# Side-chain swaps in an antibody Fv against a DNA-binding protein

The target, a DNA-binding protein from Oscillospiraceae: MNSELVRKLREQYPNHIPLDVAAPLLGVSQRQLSKLIAAGREPFSLIGANIGIQQRYVRVYTERLIAYLNGELF

The starting Fv, numbered sequentially along each chain: VH: EVQLQQPGPVLVKPGPSVKISCKASGFTFTGYTMHWVKQSHGKSLEWIGLVLPRFGLAYYNQQFKGKATLTVDTSSSTAYMDLNSLTSEDSAVYYCTRDNNKKDILDVWGTGTTVTVSS VL: QIVLTQSPALMAASPGEKVTITCSVSSSIESDALHWYQQKSETSPKPWIYGGSKLASGVPVRFSGSGSGTSYSLTISSMEAEDAATYYCQQDLQLPETFGGGTKLEIK

Predicted complex (target, then binder):
């Protein structure tokens, strides 16, 4: 992932990246990304979490996504 | 021009395994999720699992864990499904299909591979 | 897992008749996670209706999709001979993805 894209992502999304931004970077749809994170298996359980109580509510963490896409996560 | 090409019918004996190919053309293989679906004669469609070609990662329907293995070869744009320990219950048509990342529908289907496990 | 139950399993319609096929879902889902496929004899399924109501490319405007929550429908406003096929609903809200049992639609 190029350094300009990384800078823009960190600037615009300092903590969490919306699914509609994260999903294309991972080559999946938003619905697929949500399902994969909620399934709780690596690598998606490392870049995001289901934080919902009664309903599924998935969060993608900016620094973890960047690290994963750069081959640096785990 | 977008195509998923599968082999024609195969006749196999009980016990060993069979590996079914799914050759993609006309699109960027690593940009789409690939699914596999079983259709038994006279029965509905069953979702076997999916594979993410960019990562080589597969997720399975629990009913098919231990039966099916899903892999990819990105250099040849080909998805594979390996069915092990074949029995007559594995006789079916098997489809590979592409998940459309924008519409979230299985938009391109392979031609299907009929597997017949002889008694 | 989410169970999809289609009804009727088999039906026939004359040319010009209105056809409605239903898909009941075991728990409420978002309508944009409900899809329909058409399959003719000896061929692969084809995308037909996606996101509950949007027509796939090349699908005639006589087809429509509707529904919410646990109840979804595919409707043909005026049956034509080429519409004879089996129709499957499918959900992709959660894993495992699941399909309905199918509705075989015949022409009288």
């Amino acid at each position: 992932m190029n350094s300009e894209l990384v800078r823009k992502l960190r600037e615009q999304y300092p903590n969490h990246i919306p699914l509609d931004v994260a999903a294309p970077l991972l080559g999946v749809s938003q619905r697929q990304l949500s399902k994969l994170i909620a399934a709780g298996r690596e690598p998606f359980s490392l870049i995001g979490a289901n934080i919902g109580i009664q309903q599924r509510y998935v969060r993608v963490y900016t620094e973890r996504l960047i690290a994963y896409l750069n081959g640096e996560l785990f | 021009e977008v195509q998923l090409q599968q082999p024609g019918p195969v006749l196999v004996k009980p016990g060993p395994s069979v590996k079914i190919s799914c050759k993609a053309s006309g699109f960027t293989f690593t940009g789409y999720t690939m699914h596999w679906v079983k259709q038994s004669h006279g029965k509905s469609l069953e979702w076997i699992g999916l594979v993410l070609p960019r990562f080589g990662l597969a997720y399975y329907n629990q009913q098919f864990k231990g039966k099916a293995t899903l892999t990819v070869d990105t250099s040849s744009s080909t998805a594979y499904m390996d069915l092990n320990s074949l029995t007559s219950e594995d006789s079916a048509v098997y489809y590979c299909t592409r998940d459309n990342n924008k519409k979230d529908i299985l938009d391109v289907w392979g031609t299907g591979t009929t597997v017949t496990v002889s008694s | 897992q989410i169970v999809l139950t289609q009804s009727p399993a088999l039906m026939a319609a004359s040319p010009g008749e209105k056809v409605t096929i239903t898909c009941s879902v075991s728990s409420s889902i978002e309508s944009d996670a409900l899809h329909w496929y058409q399959q003719k004899s000896e061929t692969s399924p084809k995308p037909w209706i996606y996101g509950g109501s949007k027509l796939a490319s090349g699908v005639p405007v006589r087809f429509s999709g509707s529904g919410s929550g646990t109840s979804y429908s595919l409707t043909i406003s005026s049956m034509e001979a080429e519409d004879a096929a089996t129709y499957y609903c499918q959900q992709d809200l959660q894993l495992p993805e699941t399909f309905g049992g199918g509705t075989k639609l015949e022409i009288k």

All structures and effects on binding were computed from models of the interface, not measured.

## Trial 1: VH Asp104His and VL Leu95Glu

VH Asp104His with VL Leu95Glu had a strongly negative predicted effect against the first baseline, the starting Fv. VH Asp104 had hydrogen-bonded to target Ser29 and formed a salt bridge with Arg31, while VL Leu95 had packed against target Lys35. The variant could not be placed reliably. Losing either the acid or the hydrophobic side chain may have been responsible.

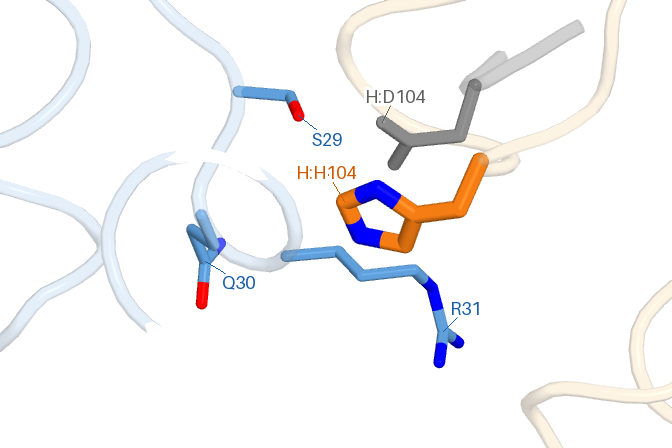
VH Asp104His near target Ser29 and Arg31, with the old side chain gray, the new one orange and target residues blue. Dashes in these pictures mark polar contacts in a single prediction; the text counts only contacts that most of the models share.

## Trial 2: VH Tyr59Leu and VH Asn101Met

With VH Tyr59Leu and VH Asn101Met, predicted affinity decreased sharply. Tyr59, in CDR-H2, had rested on target Leu36, Arg41 and Phe44, and Asn101, in CDR-H3, on target Val28. No dependable arrangement of the complex emerged, leaving the cause open.

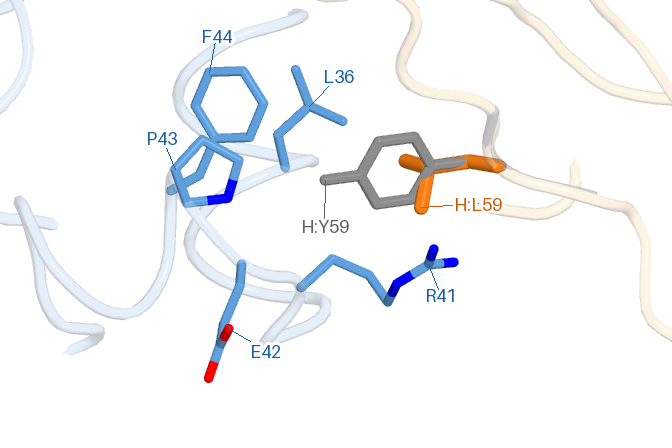
VH Tyr59Leu beside target Leu36, Arg41 and Phe44.

## Trial 3: VH Leu52Ile and VH Phe55Val

The CDR-H2 swaps VH Leu52Ile and VH Phe55Val increased predicted affinity and formed the new baseline. Position 52 kept target Phe44 and traded Leu36 for Val28. Val55 retained target Tyr68 but gave up Leu26, and VH Arg54 gained packing on target Gly27. Compact, branched side chains may have seated the loop better on this nonpolar patch.

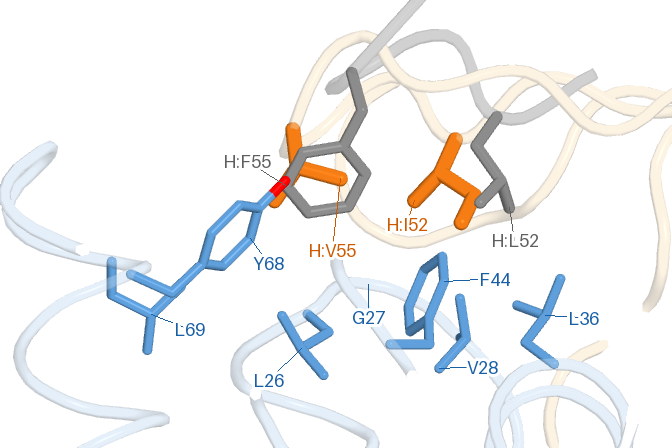
VH Leu52Ile and Phe55Val among target Leu26, Val28, Leu36, Phe44 and Tyr68.

## Trial 4: VH Tyr59Asp and VH Asn101Leu

Predicted affinity was essentially unchanged by VH Tyr59Asp and VH Asn101Leu, so the baseline stayed. Asp59 kept the tyrosine's packing on target Leu36 and Arg41, lost Ala39, and formed a salt bridge with Arg41. Leu101 added target Val28 to the existing Ser29 contact. These gains may have offset the loss of the ring.

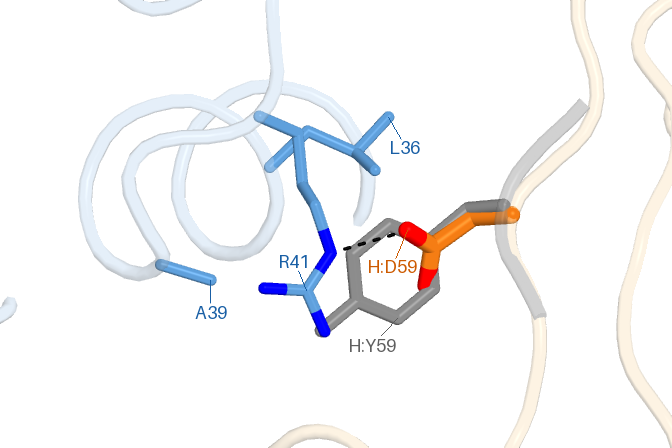
VH Tyr59Asp with target Leu36, Ala39 and Arg41.

## Trial 5: VH Tyr59Phe and VL Gln94Glu

For VH Tyr59Phe with VL Gln94Glu, the predicted effect was positive, and both were carried forward. Phe59 still lay against target Leu36 and Arg41 but reached Phe44 in place of Ala39, plausibly a good setting for a nonpolar ring. Glu94 only grazed target Lys35, as glutamine had, and also Arg56; its charge may have suited these basic neighbors. Target Arg56 gained a hydrogen bond from the VL Leu93 backbone and lost its salt bridge with VL Glu30.

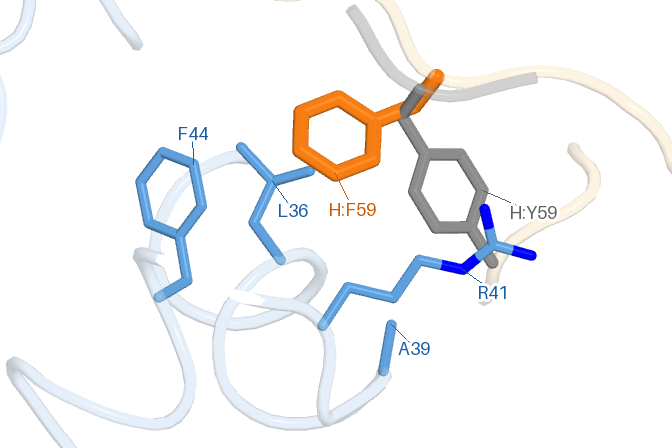
VH Tyr59Phe next to target Leu36, Ala39, Arg41 and Phe44.

## Trial 6: VH Tyr32Asp and VH Leu57Pro

Predicted affinity increased with VH Tyr32Asp and VH Leu57Pro, and this variant became the baseline. Their own contacts explained little: position 32 still brushed target Gly27, and position 57 still packed on target Pro43. Elsewhere, VH Leu50 met target Leu36, VH Val55 met target Leu26, and the VH Tyr60 backbone hydrogen-bonded to target Arg41. VH Lys65 no longer sat near that like-charged arginine. Proline restricts the backbone and might have steadied CDR-H2, though its contribution was not isolated.

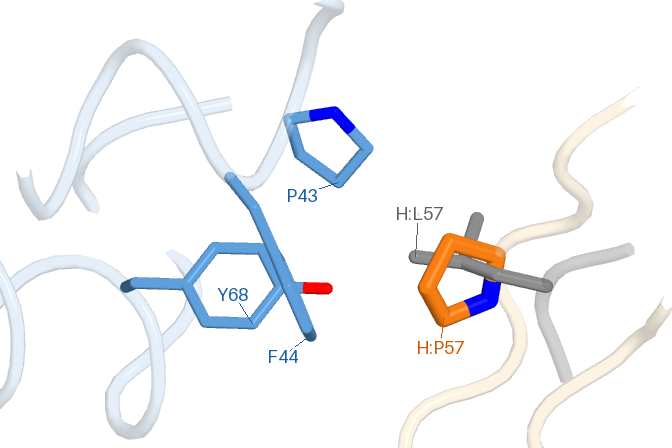
VH Leu57Pro near target Pro43, Phe44 and Tyr68.

## Trial 7: VH Arg54Ile and VH Asp99Leu

VH Arg54Ile and VH Asp99Leu produced a large decrease in predicted affinity. Ile54 preserved packing on target Leu26 and Gly27 but lost the arginine's hydrogen bonds to the backbone of Pro24 and Leu25. Leu99 merely pressed against target Gln32, to which aspartate had hydrogen-bonded. Polar target groups were probably left without partners.

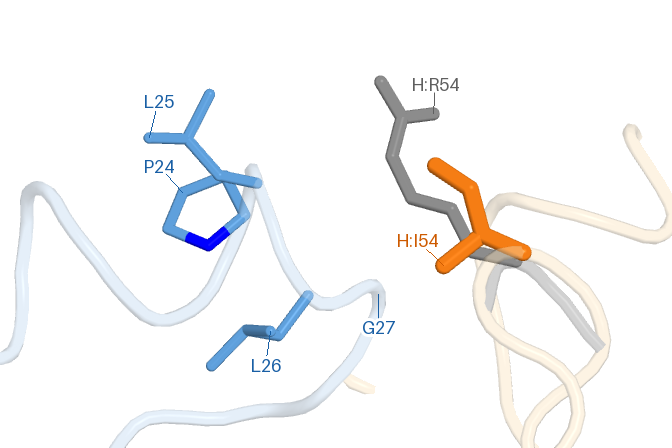
VH Arg54Ile alongside target Pro24, Leu25, Leu26 and Gly27.

## Trial 8: VH Thr33Arg and VH Phe59Asp

The predicted effect of VH Thr33Arg with VH Phe59Asp was strongly negative, and the modelled pose was unreliable. Thr33, in CDR-H1, had packed on target Val28 and hydrogen-bonded to Gln32; Phe59 had covered target Leu36, Arg41 and Phe44. Since Asp59 had been tolerated in trial 4, crowding by the long arginine was a reasonable suspect, although the baseline had since changed.

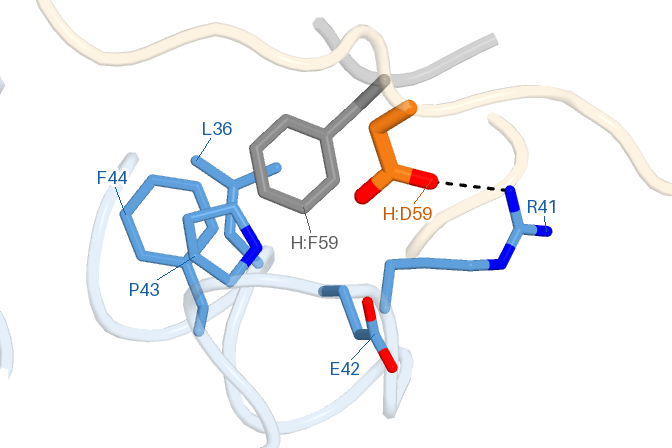
VH Phe59Asp by target Leu36, Arg41 and Phe44.

## Trial 9: VL Leu93Gln and VL Leu95Ile

The CDR-L3 swaps VL Leu93Gln and VL Leu95Ile had a neutral predicted effect and were not kept. Position 93 still hydrogen-bonded to target Arg56 through its backbone, which needs no particular side chain. Ile95, a hydrophobe of the same size as leucine, reproduced the packing on target Lys35, Leu36 and Ala39.

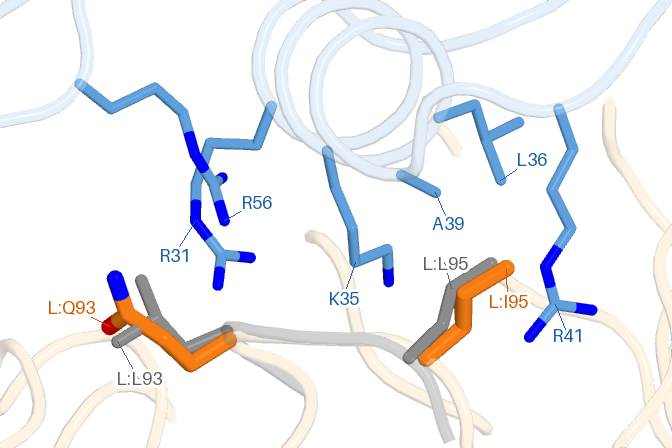
VL Leu95Ile and Leu93Gln with target Lys35, Leu36, Ala39 and Arg56.

## Trial 10: VH Asp32His and VL Leu93Lys

Under VH Asp32His and VL Leu93Lys, predicted affinity decreased. Position 32 still only skimmed target Gly27, and position 93 kept its backbone bond to target Arg56. However, VH Leu50, Tyr60 and Asn101 lost interactions with target Leu36, Arg41 and Gly27, respectively. Removing an acid and adding a base may have been unfavorable against this basic surface.

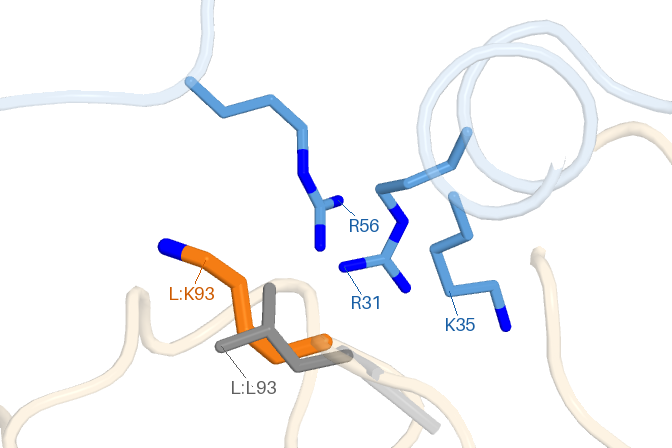
VL Leu93Lys near target Arg31, Lys35 and Arg56.

## Trial 11: VH Asn101Ile and VL Leu95Ser

A steep decrease in predicted affinity followed VH Asn101Ile and VL Leu95Ser. Ile101 packed along target Gly27, Val28 and Ser29 but lacked the asparagine's hydrogen bond to the Gly27 backbone. Ser95 left target Leu36 and Ala39 and scarcely reached Lys35. Because a hydrophobic residue at VH 101 had been tolerated in trial 4, the lost packing at VL 95 seemed the likelier cause.

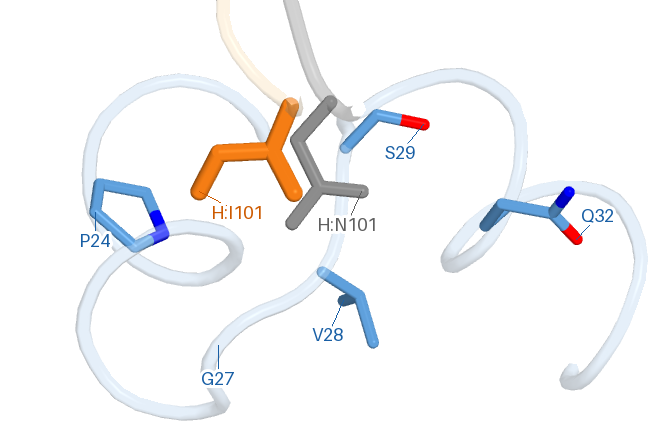
VH Asn101Ile beside target Gly27, Val28 and Ser29.

## Trial 12: VH Leu50Trp and VH Ile52Trp

VH Leu50Trp and VH Ile52Trp had a large negative predicted effect. Leu50 had rested on target Leu36, and Ile52 on target Val28 and Phe44. No trustworthy complex was obtained with the tryptophans, whose broad rings were probably too much for space that aliphatic side chains had filled.

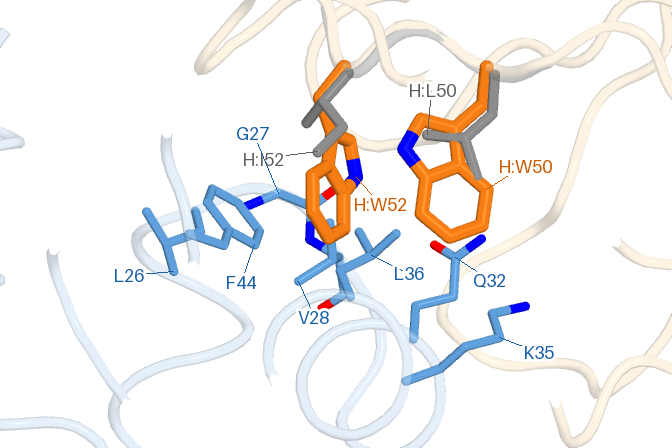
VH Ile52Trp and Leu50Trp, laid onto the baseline's pose, with target Val28, Leu36 and Phe44.

## Trial 13: VL Asp92Asn and VL Leu93Trp

VL Asp92Asn with VL Leu93Trp left predicted affinity about level, and the baseline stood. Asn92 replaced a salt bridge to target Arg31 with a hydrogen bond and kept its backbone bond to Lys35. Trp93 added packing on target Arg56. Target Arg31 also lost its salt bridge with VH Asp104 but gained one with VL Asp32, so gains and losses may have balanced.

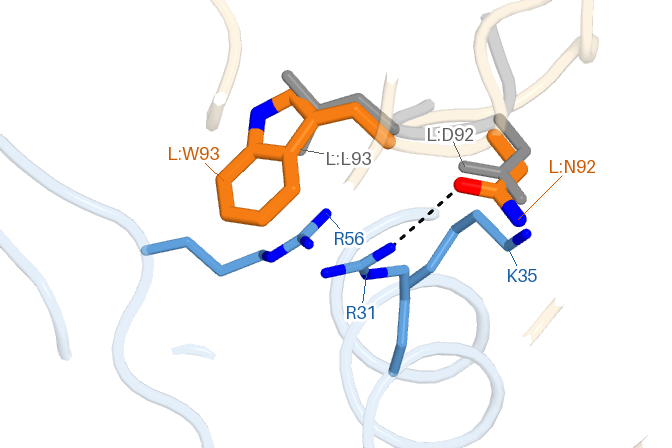
VL Leu93Trp and Asp92Asn with target Arg31, Lys35 and Arg56.

## Trial 14: VH Pro57Phe and VL Leu95Met

The pairing of VH Pro57Phe and VL Leu95Met had a negative predicted effect. Phe57 added target Phe44 to the Pro43 contact, while Met95 kept target Lys35 and Leu36 but lost Ala39. VH Thr33 came away from target Gln32, and VH Leu50 from target Leu36. The extra aromatic packing may have come at the expense of the surrounding fit.

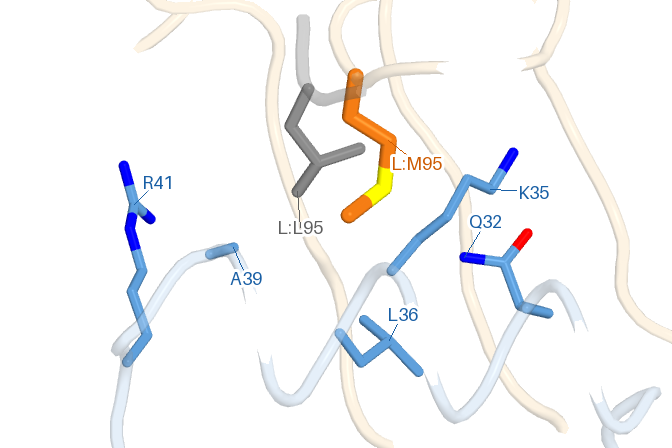
VL Leu95Met near target Lys35, Leu36 and Ala39.

## Trial 15: VH Phe59Tyr and VH Asp104Tyr

Predicted affinity decreased greatly with VH Phe59Tyr and VH Asp104Tyr. Tyr59 preserved the ring's packing and added a hydrogen bond to the backbone of target Glu42. Tyr104 only leaned on target Ser29, losing both the hydrogen bond there and all contact with Arg31. VL Asp32 again formed a salt bridge with target Arg31. As earlier baselines had carried Tyr59, the swap at 104 looked the more costly.

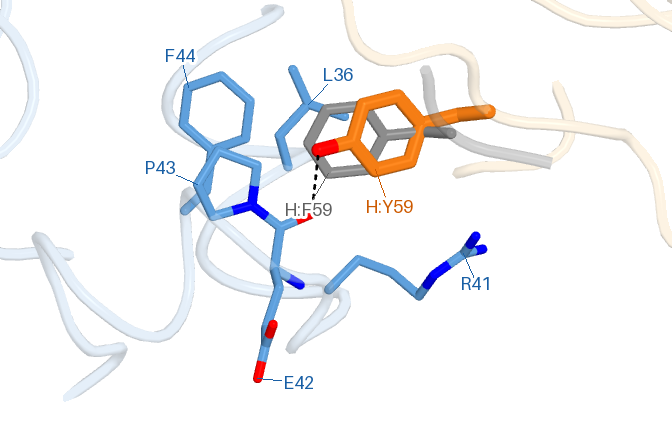
VH Phe59Tyr with target Leu36, Arg41, Glu42 and Phe44.

## Trial 16: VH Thr33Gln and VH Arg54Phe

For VH Thr33Gln and VH Arg54Phe, the predicted effect was negative. Gln33 kept the threonine's contacts with target Val28 and Gln32 and added a hydrogen bond to the Gly27 backbone. Phe54 packed on target Leu25, Leu26 and Gly27 but could not hydrogen-bond to the backbone of Pro24 and Leu25. As in trial 7, packing apparently failed to replace those bonds.

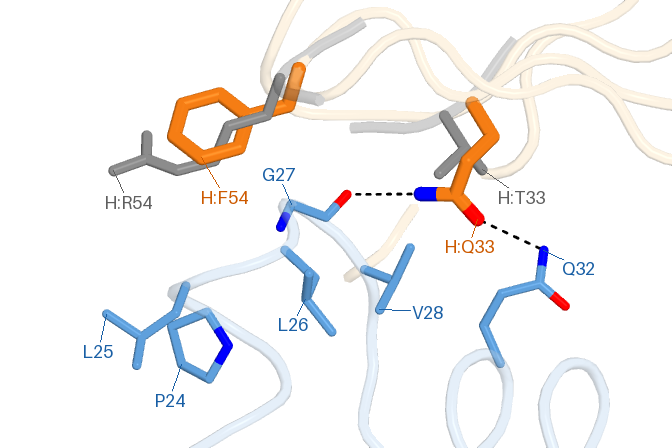
VH Arg54Phe and Thr33Gln with target Pro24, Leu25, Gly27, Val28 and Gln32.

## Trial 17: VH Asp99Glu and VL Asp92Glu

VH Asp99Glu and VL Asp92Glu decreased predicted affinity. Glu99 kept the hydrogen bond to target Gln32 and added packing, while Glu92 kept the salt bridge to target Arg31 and gained another to Lys35. Yet VH Leu50 and VL Leu95 both lost target Leu36. The longer acids may have propped this hydrophobic part of the interface open.

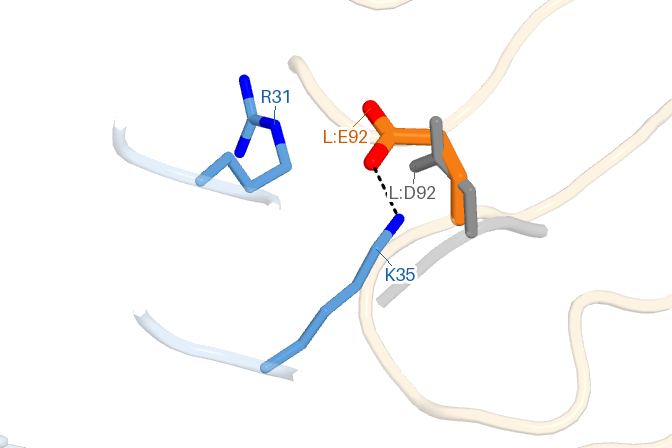
VL Asp92Glu next to target Arg31 and Lys35.

## Trial 18: VH Leu50Lys and VL Asp32Asn

With VH Leu50Lys and VL Asp32Asn, the predicted effect was severely negative, and the Fv could not be positioned with confidence. Leu50 had packed on target Leu36, whereas Asp32, in CDR-L1, had made only glancing contact with target Arg31. Burying a positive charge against leucine was plausibly the larger problem, though the lost acid could also have mattered.

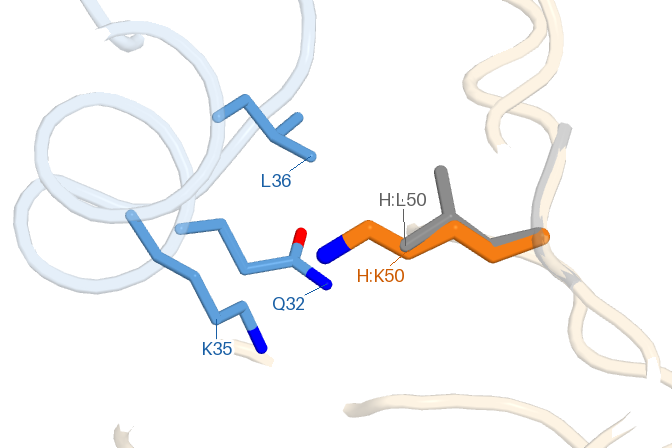
VH Leu50Lys, laid onto the baseline's pose, near target Gln32, Lys35 and Leu36.

## The final design

The best design was the baseline from trial 6: VH: EVQLQQPGPVLVKPGPSVKISCKASGFTFTGDTMHWVKQSHGKSLEWIGLVIPRVGPAFYNQQFKGKATLTVDTSSSTAYMDLNSLTSEDSAVYYCTRDNNKKDILDVWGTGTTVTVSS VL: QIVLTQSPALMAASPGEKVTITCSVSSSIESDALHWYQQKSETSPKPWIYGGSKLASGVPVRFSGSGSGTSYSLTISSMEAEDAATYYCQQDLELPETFGGGTKLEIK

It carried VH Tyr32Asp, Leu52Ile, Phe55Val, Leu57Pro and Tyr59Phe, together with VL Gln94Glu. Its interface was confidently modelled, and its predicted affinity had increased greatly over the start.

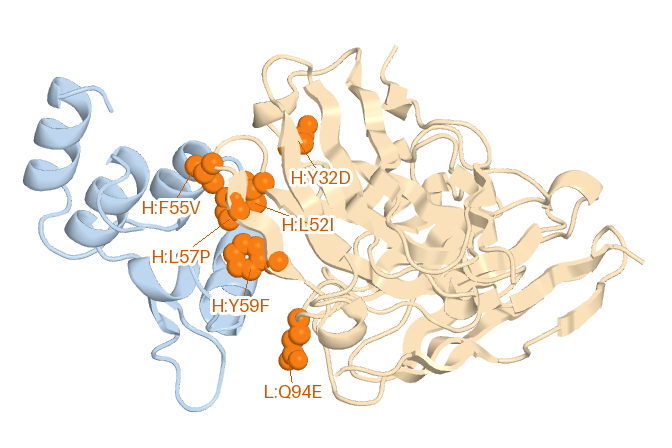
The whole final complex, with the target pale blue, the binder pale orange and side chains that differ from the start as orange spheres.

## What this target wants from a binder

Every swap was tested in a pair, so preferences at single positions remained inferences. The predictions favored compact hydrophobes at VH Leu50, Ile52, Val55 and Pro57, with a ring at VH Phe59, over target Leu26, Val28, Leu36, Pro43, Phe44 and Tyr68. Leucine or isoleucine suited VL 95, against target Lys35, Leu36 and Ala39.

They also favored specific polar partners: VH Arg54 for the target backbone at Pro24 and Leu25, and VH Thr33 and Asp99 for target Gln32, which VH His35 also bonded. Acids at VH 104, VL 92 and VL 97 met target Arg31 and Lys35, although VL 92 tolerated asparagine. VL 93 worked through its backbone and accepted varied uncharged side chains.

The predictions argued against bulk at VH 50 and 52, added positive charge, polar residues at VL 95, and trading the hydrogen bonds of VH 54, 99 or 104 for packing. Above all, they favored keeping target Leu36 covered: after trial 6, every variant that could be placed but decreased predicted affinity had lost the VH Leu50 contact there, whatever it gained elsewhere.